Side-chain replacements in a minibinder against a Streptomyces MftR domain

The site posed a problem of mixed chemistry: a binder had to cover leucine, valine and phenylalanine side chains on the target's helices while also satisfying charged neighbors and the exposed backbone of a short strand. The target was an MftR C-terminal domain-containing protein from Streptomyces, possibly represented by just one domain. All structures and outcomes were computed, so every statement about binding is a prediction from a modeled interface.

Target sequence: MERAEVLKRVIGILTESQEIRRAAEAGEADDVPEAEAGVVTQLLNEMLPSISVPAEATPQQVARLVAEALGPALHTMVAGFSLAFTSLAMAHDGGRTDVSSIQVLQELALEVEAGTYDEGA

Starting binder, 94 residues: NNSSSSAFGWMLLMFLAPILIILIIADVIVEAVKKGEPSIESLEKALKKKIEKKGKELIKSVKVDVSKKIEEKIIKKMENAAKSYVRNHVKFEN

Structure prediction before any mutation:
């Protein structure tokens, strides 16, 4: 899975979180969980590799196999969340109190689409 | 208390939840092999148990003020996401 696609999915998760928060604060909580099949479900199924555990693998071999399979996705997700957090913190520190968290995340998504954070690692 | 504190807690929750799920998936796969119970059914049972426990701890630790109903929905979404992944993407070879 491309790094930019992971970052866009992470931004989607954060956007969903703010919609859930708004619904909870407005007393509309019953609507939001039903409306989302789950961005997290989509992330896990589309971005994590399949894992096939050999019949004769030792627990140590399985731990290595699982770490190698899932580790890169974790690293990219942490990078995506760190980028989103930094963008929100900079907007906050710059006095952008007229900008909602969702607007900041939408601006970040546009920057990702433009390739601003598309560095080969 | 403040909207800013609540918003940060919610963002932290949604940041940590998928990471927690992935770590739990890794843990239950290894445990299933250690226990000699390498089946998707055993993974799903272990996922439900660990996510219910660790999910409640996570929600408490990020200090979001949510009703029990909302807490249960968040934890159920985490369970369903984890179960969906193992059903579709994990295989124990014969």
């Amino acid at each position: 899975m491309e790094r930019a696609e992971v970052l866009k999915r992470v931004i989607g998760i954060l956007t969903e979180s703010q919609e859930i928060r708004r619904a909870a604060e407005a007393g509309e909580a019953d609507d939001v969980p039903e409306a989302e099949a789950g961005v997290v479900t989509q992330l896990l199924n589309e971005m994590l590799p399949s894992i096939s555990v050999p019949a004769e693998a030792t627990p140590q071999q399985v731990a290595r196999l699982v770490a190698e399979a899932l580790g890169p996705a974790l690293h990219t997700m942490v990078a995506g969340f760190s980028l989103a957090f930094t963008s929100l913190a900079m907007a906050h520190d710059g006095g952008r109190t007229d900008v909602s968290s969702i607007q900041v995340l939408q601006e970040l998504a546009l920057e990702v689409e433009a390739g601003t954070y598309d560095e080969g690692a | 208390n403040n909207s800013s504190s609540s918003a940060f807690g919610w963002m932290l929750l949604m940041f940590l939840a998928p990471i927690l799920i992935i770590l739990i998936i890794a843990d239950v796969i290894v445990e299933a092999v250690k226990k000699g119970e390498p089946s998707i059914e055993s993974l799903e049972k272990a996922l439900k148990k660990k996510i219910e426990k660790k999910g409640k701890e996570l929600i408490k630790s990020v200090k979001v003020d949510v009703s029990k109903k909302i807490e249960e929905k968040i934890i159920k979404k985490m369970e369903n996401a984890a179960k969906s992944y193992v059903r579709n993407h994990v295989k124990f070879e014969n």

The binder met the target through its first helix, its third helix and a C-terminal strand. Each candidate was built on the running best and compared with it. Replacements always refer to the binder, and because they came in groups, explanations for individual ones are inferences.

Candidate 1, M14Q/A81E/F92W/E93L, was much less likely to bind, by the model. Binder Gln14 lost methionine's contact with target Ile13, and Glu81 brought a charge against target Leu44, a plausible cost of burial. At the strand end, Trp92 still met target Val53, while Leu93 exchanged a hydrogen bond to target Ser52 for backbone pairing with Ala55.

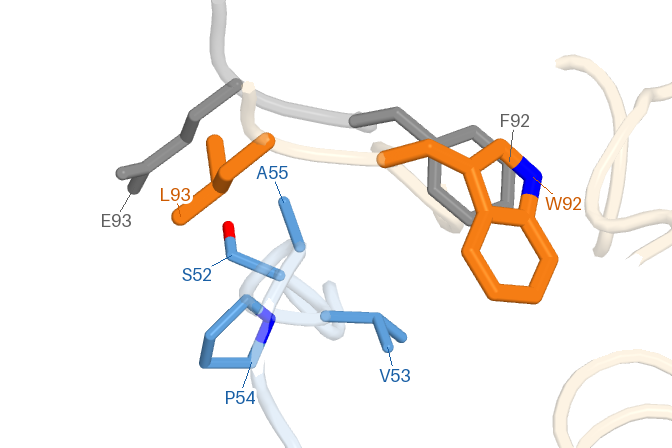
E93L and F92W beside target Ser52, Val53, Pro54 and Ala55, with old side chains gray, new ones orange and target residues blue. These views use one predicted model apiece and draw its polar contacts as dashes; the text goes by what most predictions agree on, which may be fewer bonds.

Candidate 2, W10M/P18T/E93N, was predicted to stabilize the complex and became the running best. In the first helix, flexible Met10 kept target Ile20 and Arg21 and added Ser17. Thr18 touched target Ile13 and Met77, giving up Phe81, and removing proline may have made the helix more regular. Asn93 retained the hydrogen bond to target Ser52 and added one to the Val53 backbone.

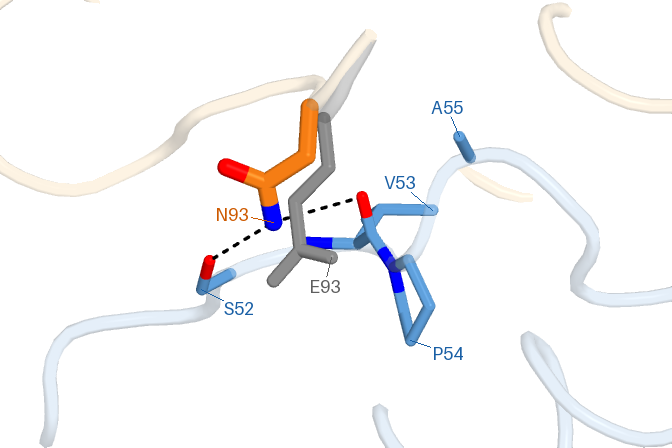
E93N with target Ser52, Val53, Pro54 and Ala55.

Candidate 3, M10W/M11L/M14F, was about as likely to bind as the running best and was not kept. Binder Leu11 preserved methionine's contacts with target Leu14, Gln18 and Leu88. Trp10 traded target Ser17 for Ala24, and Phe14 added Ile13, suggesting that this face accepted several hydrophobic shapes.

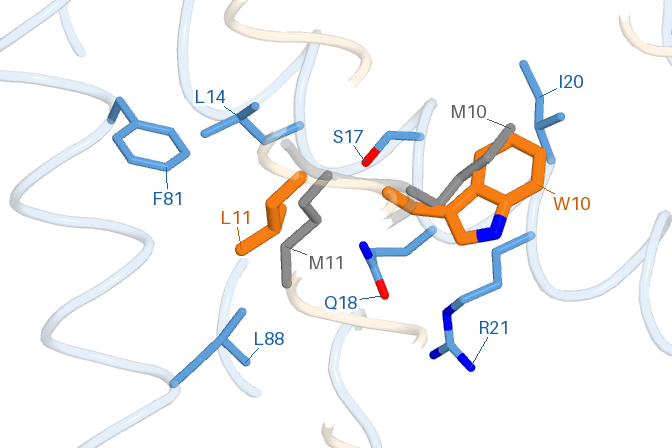
M11L and M10W near target Leu14, Ser17, Gln18, Ile20, Arg21 and Leu88.

Candidate 4, V30P/K73N/A81M/S84R, was expected to hurt binding. In the third helix, Asn73 lost lysine's salt bridge to target Glu34, Arg84 lost serine's hydrogen bond to target Asn45, and Met81 shifted from target Val40 toward Leu44. Pro30 kept valine's contacts, although proline could have strained the first helix.

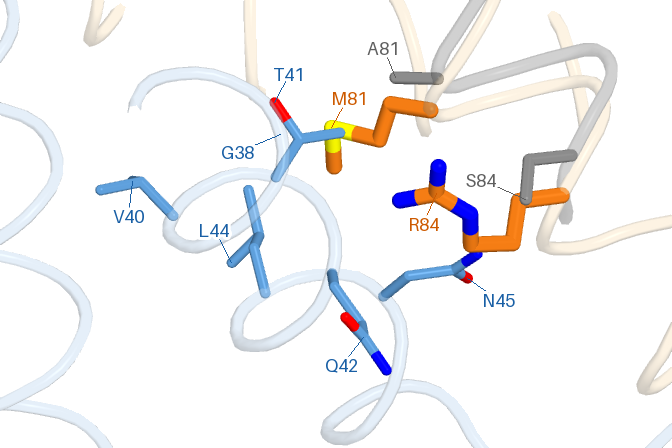
A81M and S84R near target Val40, Thr41, Leu44 and Asn45.

For candidate 5, M11F/A26V/A81R, the model predicted a large destabilization. Binder Phe11 moved off target Gln18 and Leu88 toward Phe81, Ala84 and Phe85, and Val26 closed on target Val66. Arg81 put a long, charged chain against target Thr41 and Leu44. Binder Met10 and Met14 both lost target Ile20, so the added bulk may have displaced the first helix.

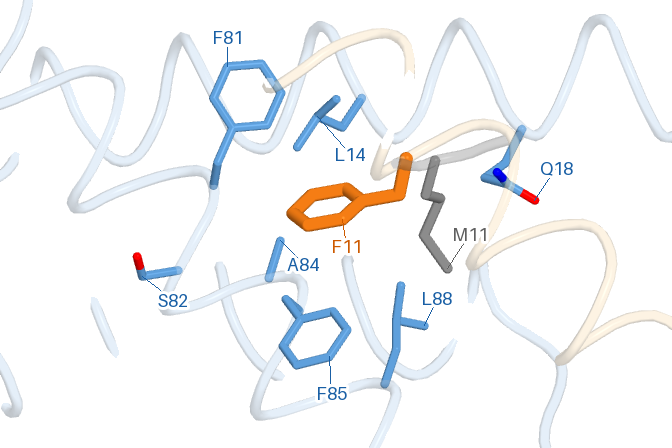
M11F among target Leu14, Gln18, Phe81, Ala84, Phe85 and Leu88.

Candidate 6, A7S/L23Q/N80A, left predicted binding essentially unchanged. The hydroxyl of binder Ser7 added hydrogen bonds to target Gln18 and Ser101, whereas Ala80 gave up asparagine's bond to the target Glu34 backbone. Gln23 lost only a marginal contact with target Leu74. Gains and losses may have canceled, and the running best stood.

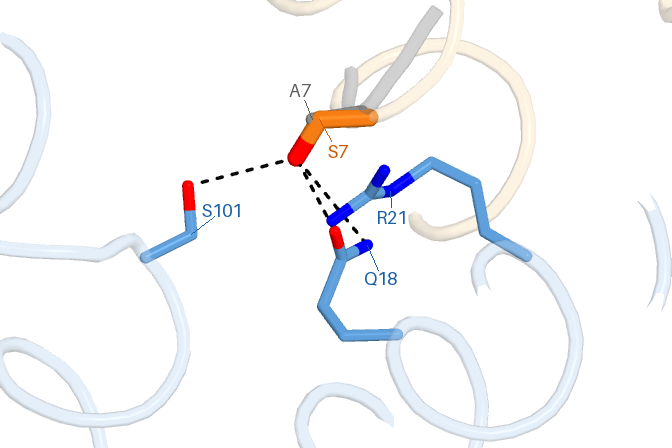
A7S with target Gln18, Arg21 and Ser101.

Candidate 7, A26S/K76R/N93S, was expected neither to help nor to hurt. Binder Arg76 formed a salt bridge with target Glu34, but the one between binder Arg87 and target Glu36 disappeared. Ser26 remained at the margin of the interface, and Ser93 reproduced asparagine's hydrogen bonds, suggesting that either small polar residue suited the strand end.

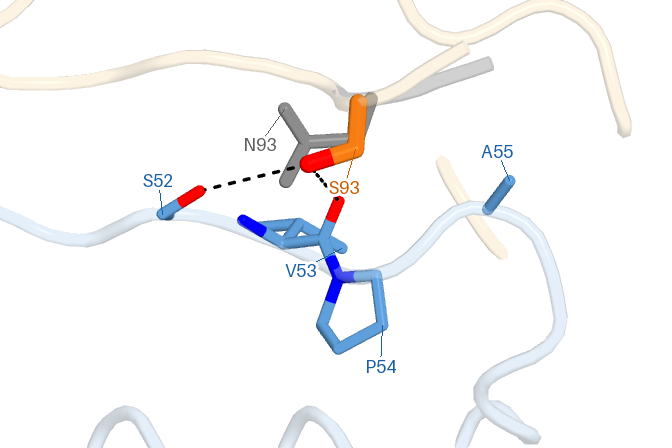
N93S beside target Ser52, Val53, Pro54 and Ala55.

With T18V/S84Q/Y85Q/H89N, candidate 8 was less likely to bind, by the model. Binder Val18 found a hydrophobic patch at target Val40, Leu43 and Leu44, but the polar network along the third helix thinned. Gln84 and Asn89 lost the hydrogen bonds to target Asn45, and Asn89 also lost the one to Ser50. Gln85 bonded to Asn45 in place of the Pro49 backbone, apparently without compensating.

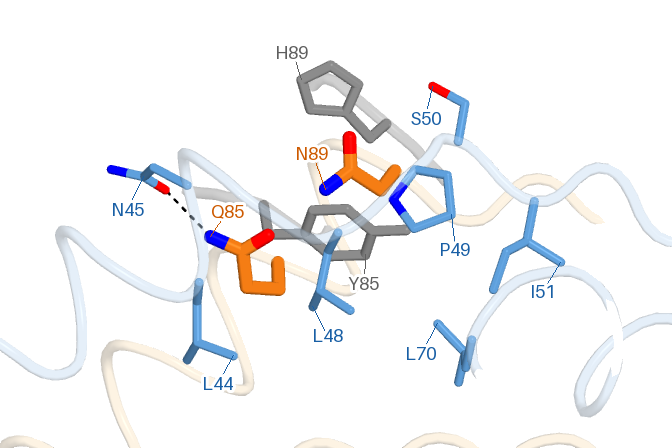
H89N and Y85Q near target Leu44, Asn45, Leu48, Pro49, Ser50 and Ile51.

Candidate 9, M14I/V33Y/A81Q/Y85F, was predicted to destabilize the complex. Binder Tyr33 made extensive new contacts, including hydrogen bonds to the backbone of target Val53 and Pro54. However, Ile14 left target Ser17 and Ile20, Gln81 left Thr41, and Phe85, lacking a hydroxyl, lost the bond to the target Pro49 backbone as well as contact with Leu44. These losses may have outweighed the gain.

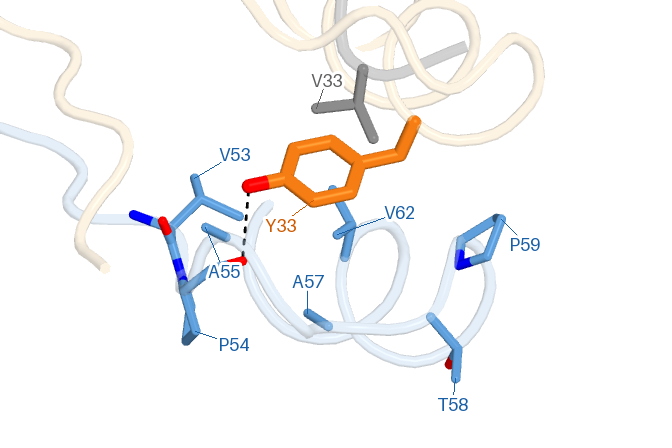
V33Y with target Val53, Pro54, Ala55, Ala57, Pro59 and Val62.

Candidate 10, S6N/V33I/K91W, made no clear difference to predicted binding and was set aside. Binder Asn6 settled against target Arg21, Ile33 reached Val53, and Trp91 touched Ser50. Position 91 still paired with target Ile51 and Val53 through its backbone, which probably explains why so large a side-chain change was tolerated.

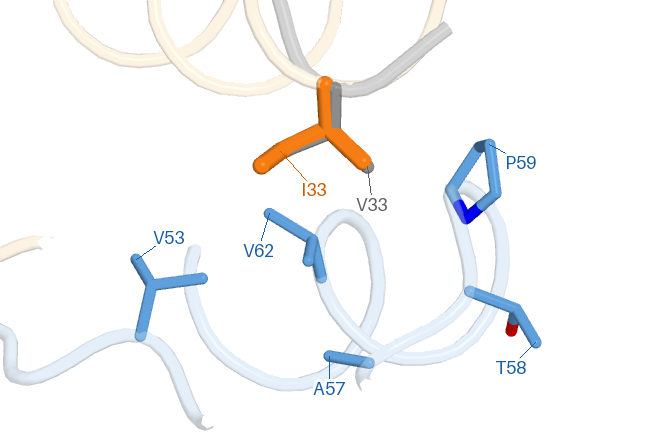
V33I near target Val53, Pro59 and Val62.

Candidate 11, L12T/I29Y/K73Q, was expected to hurt substantially. Binder Tyr29 extended beyond target Val66 to Ile51, Val53 and Val62, while neighboring Val30 lost Val62, possibly through crowding. Neutral Gln73 lost the salt bridge to target Glu34 and the hydrogen bond to the Val32 backbone. Thr12, like the leucine before it, only grazed the target.

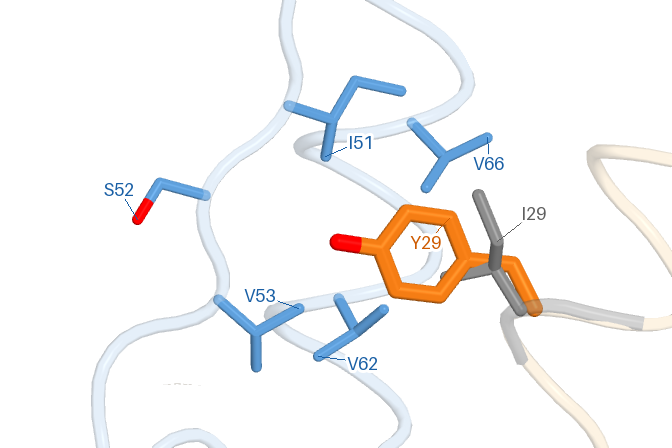
I29Y among target Ile51, Val53, Val62 and Val66.

Candidate 12, S5L/G9K/F15S/K77M, was more likely to bind, by the model, and became the running best. Binder positions 5 and 9 had lacked stable contacts. Leu5 now lay against target Val104, Glu107 and Leu108, and Lys9 crossed Leu108 to form a salt bridge with Glu111. Binder Phe8 joined the same patch. Ser15 retained only target Phe81, while Met77 exchanged a salt bridge to target Glu16 for nonpolar contact with Ala35 and Val40. Engagement of the target's C-terminal helix was a plausible source of the gain.

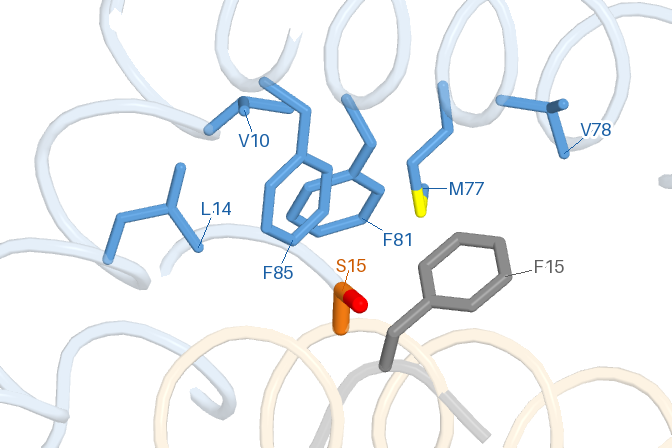
F15S near target Met77, Val78, Phe81 and Phe85.

Candidate 13, A7L/I19W/I25L/N94M, was predicted to destabilize the complex. Binder Leu7 added side-chain contact with target Gln18, and Trp19 spread from Val78 onto Leu74 and Phe81. Leu25 and Met94 remained peripheral. Binder Phe8 lost target Leu105 and Leu108, suggesting that the larger residues disturbed the seating of the first helix.

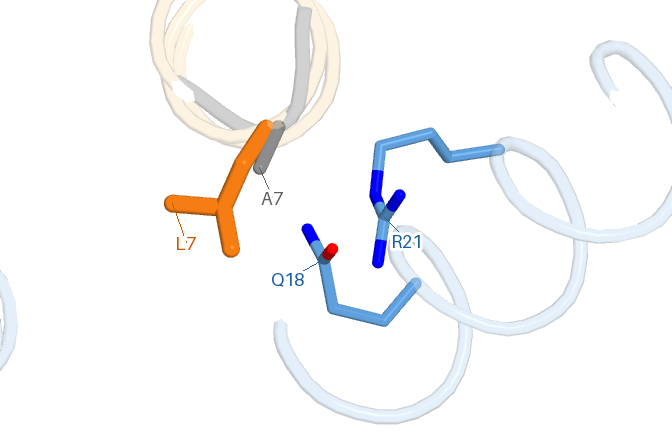
A7L beside target Gln18 and Arg21.

Candidate 14, A7Y/L23M/A81I/S84W, also lowered the modeled likelihood of binding. Binder Tyr7 lay against target Gln18 and Arg21, and Met23 stayed marginal. Ile81 added target Ala35 and Leu44, but binder Met77 lost Val40, and Trp84 covered target Asn45 without serine's hydrogen bond. Binder Leu5 and Lys9 also withdrew from target Leu108, so added bulk again seemed to cost existing contacts.

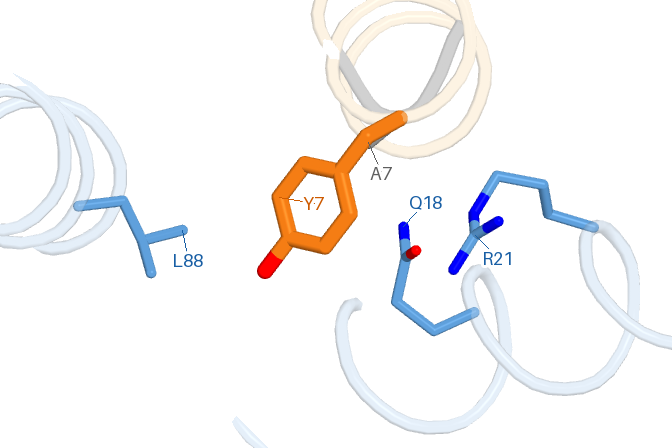
A7Y with target Gln18, Arg21 and Leu88.

Candidate 15, F8L/M10W/S15F/K63G, had no appreciable predicted effect. Binder Leu8 held target Val104 and Leu108 but released Phe85 and Leu105, Trp10 again traded Ser17 for Ala24, and Gly63 lost contact with Glu111. Restored Phe15 regained target Val78. The neutral result suggested that neither Met10 nor Ser15 was essential, although each had arrived with an improvement.

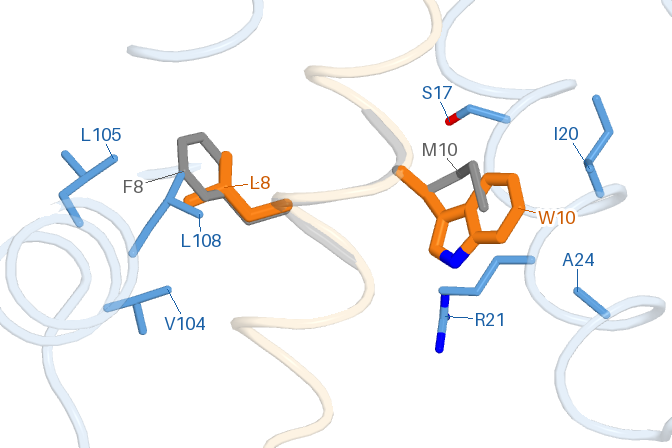
M10W and F8L near target Ser17, Ile20, Arg21, Ala24, Val104, Leu105 and Leu108.

Candidate 16, A7M/K34R/K91Q, left the predicted stability about the same. Binder Met7 added side-chain contact with target Gln18 and Ser101, Arg34 stayed against Pro59, and Gln91 preserved the strand pairing. Position 7 could therefore accommodate a longer side chain, perhaps because methionine is flexible and unbranched.

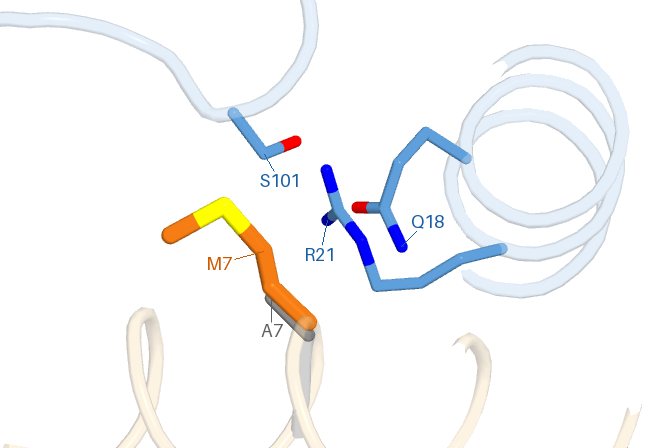
A7M with target Gln18, Arg21 and Ser101.

The best design overall was candidate 12, which carried W10M/P18T/E93N and S5L/G9K/F15S/K77M. It was predicted to bind far better than the starting binder, and its modeled interface was confident.

Final binder: NNSSLSAFKMMLLMSLATILIILIIADVIVEAVKKGEPSIESLEKALKKKIEKKGKELIKSVKVDVSKKIEEKIIKMMENAAKSYVRNHVKFNN

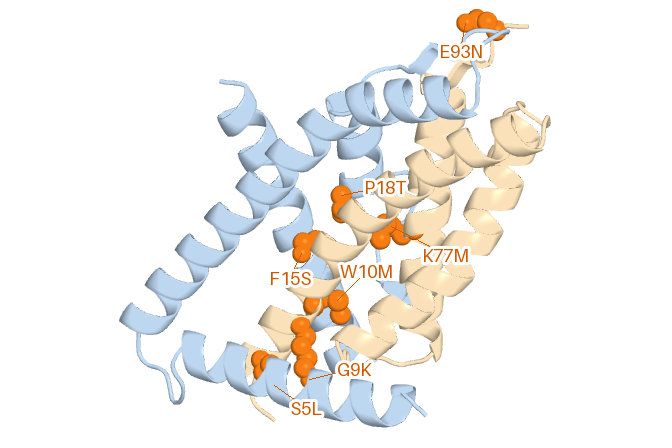
The whole final complex, with the target pale blue, the binder pale orange and side chains that differ from the start shown as orange spheres.

The predictions favored a long, mostly hydrophobic first helix. Binder Leu5 and Phe8 covered the patch around target Val104 and Leu108, with a positive charge at position 9 facing Glu111. Methionines at 10, 11 and 14 suited the surface around target Leu14, Ile20 and Leu88, though some other hydrophobic residues were tolerated. Farther along, binder Ile22, which was never varied, lay among target Leu44, Leu48, Leu70, Leu74 and Met77, and aliphatic residues at 29, 30 and 33 covered the region from Pro59 to Val66.

On the third helix, the predictions favored lysine at 73 near the target's acidic loop, alanine at 81, and hydrogen bonding from binder Ser84, Tyr85 and His89 to target Asn45, Pro49 and Ser50. The terminal strand was best left paired with target Ile51 and Val53, with a small polar residue at 93. The replacements to avoid were enlargement of Ala81 or Ser84, loss of Tyr85 or Lys73, and tyrosine at 29 or 33. Every candidate containing one was predicted to bind less well, although none was tested alone, and extra contacts from a larger side chain were no assurance of a better prediction.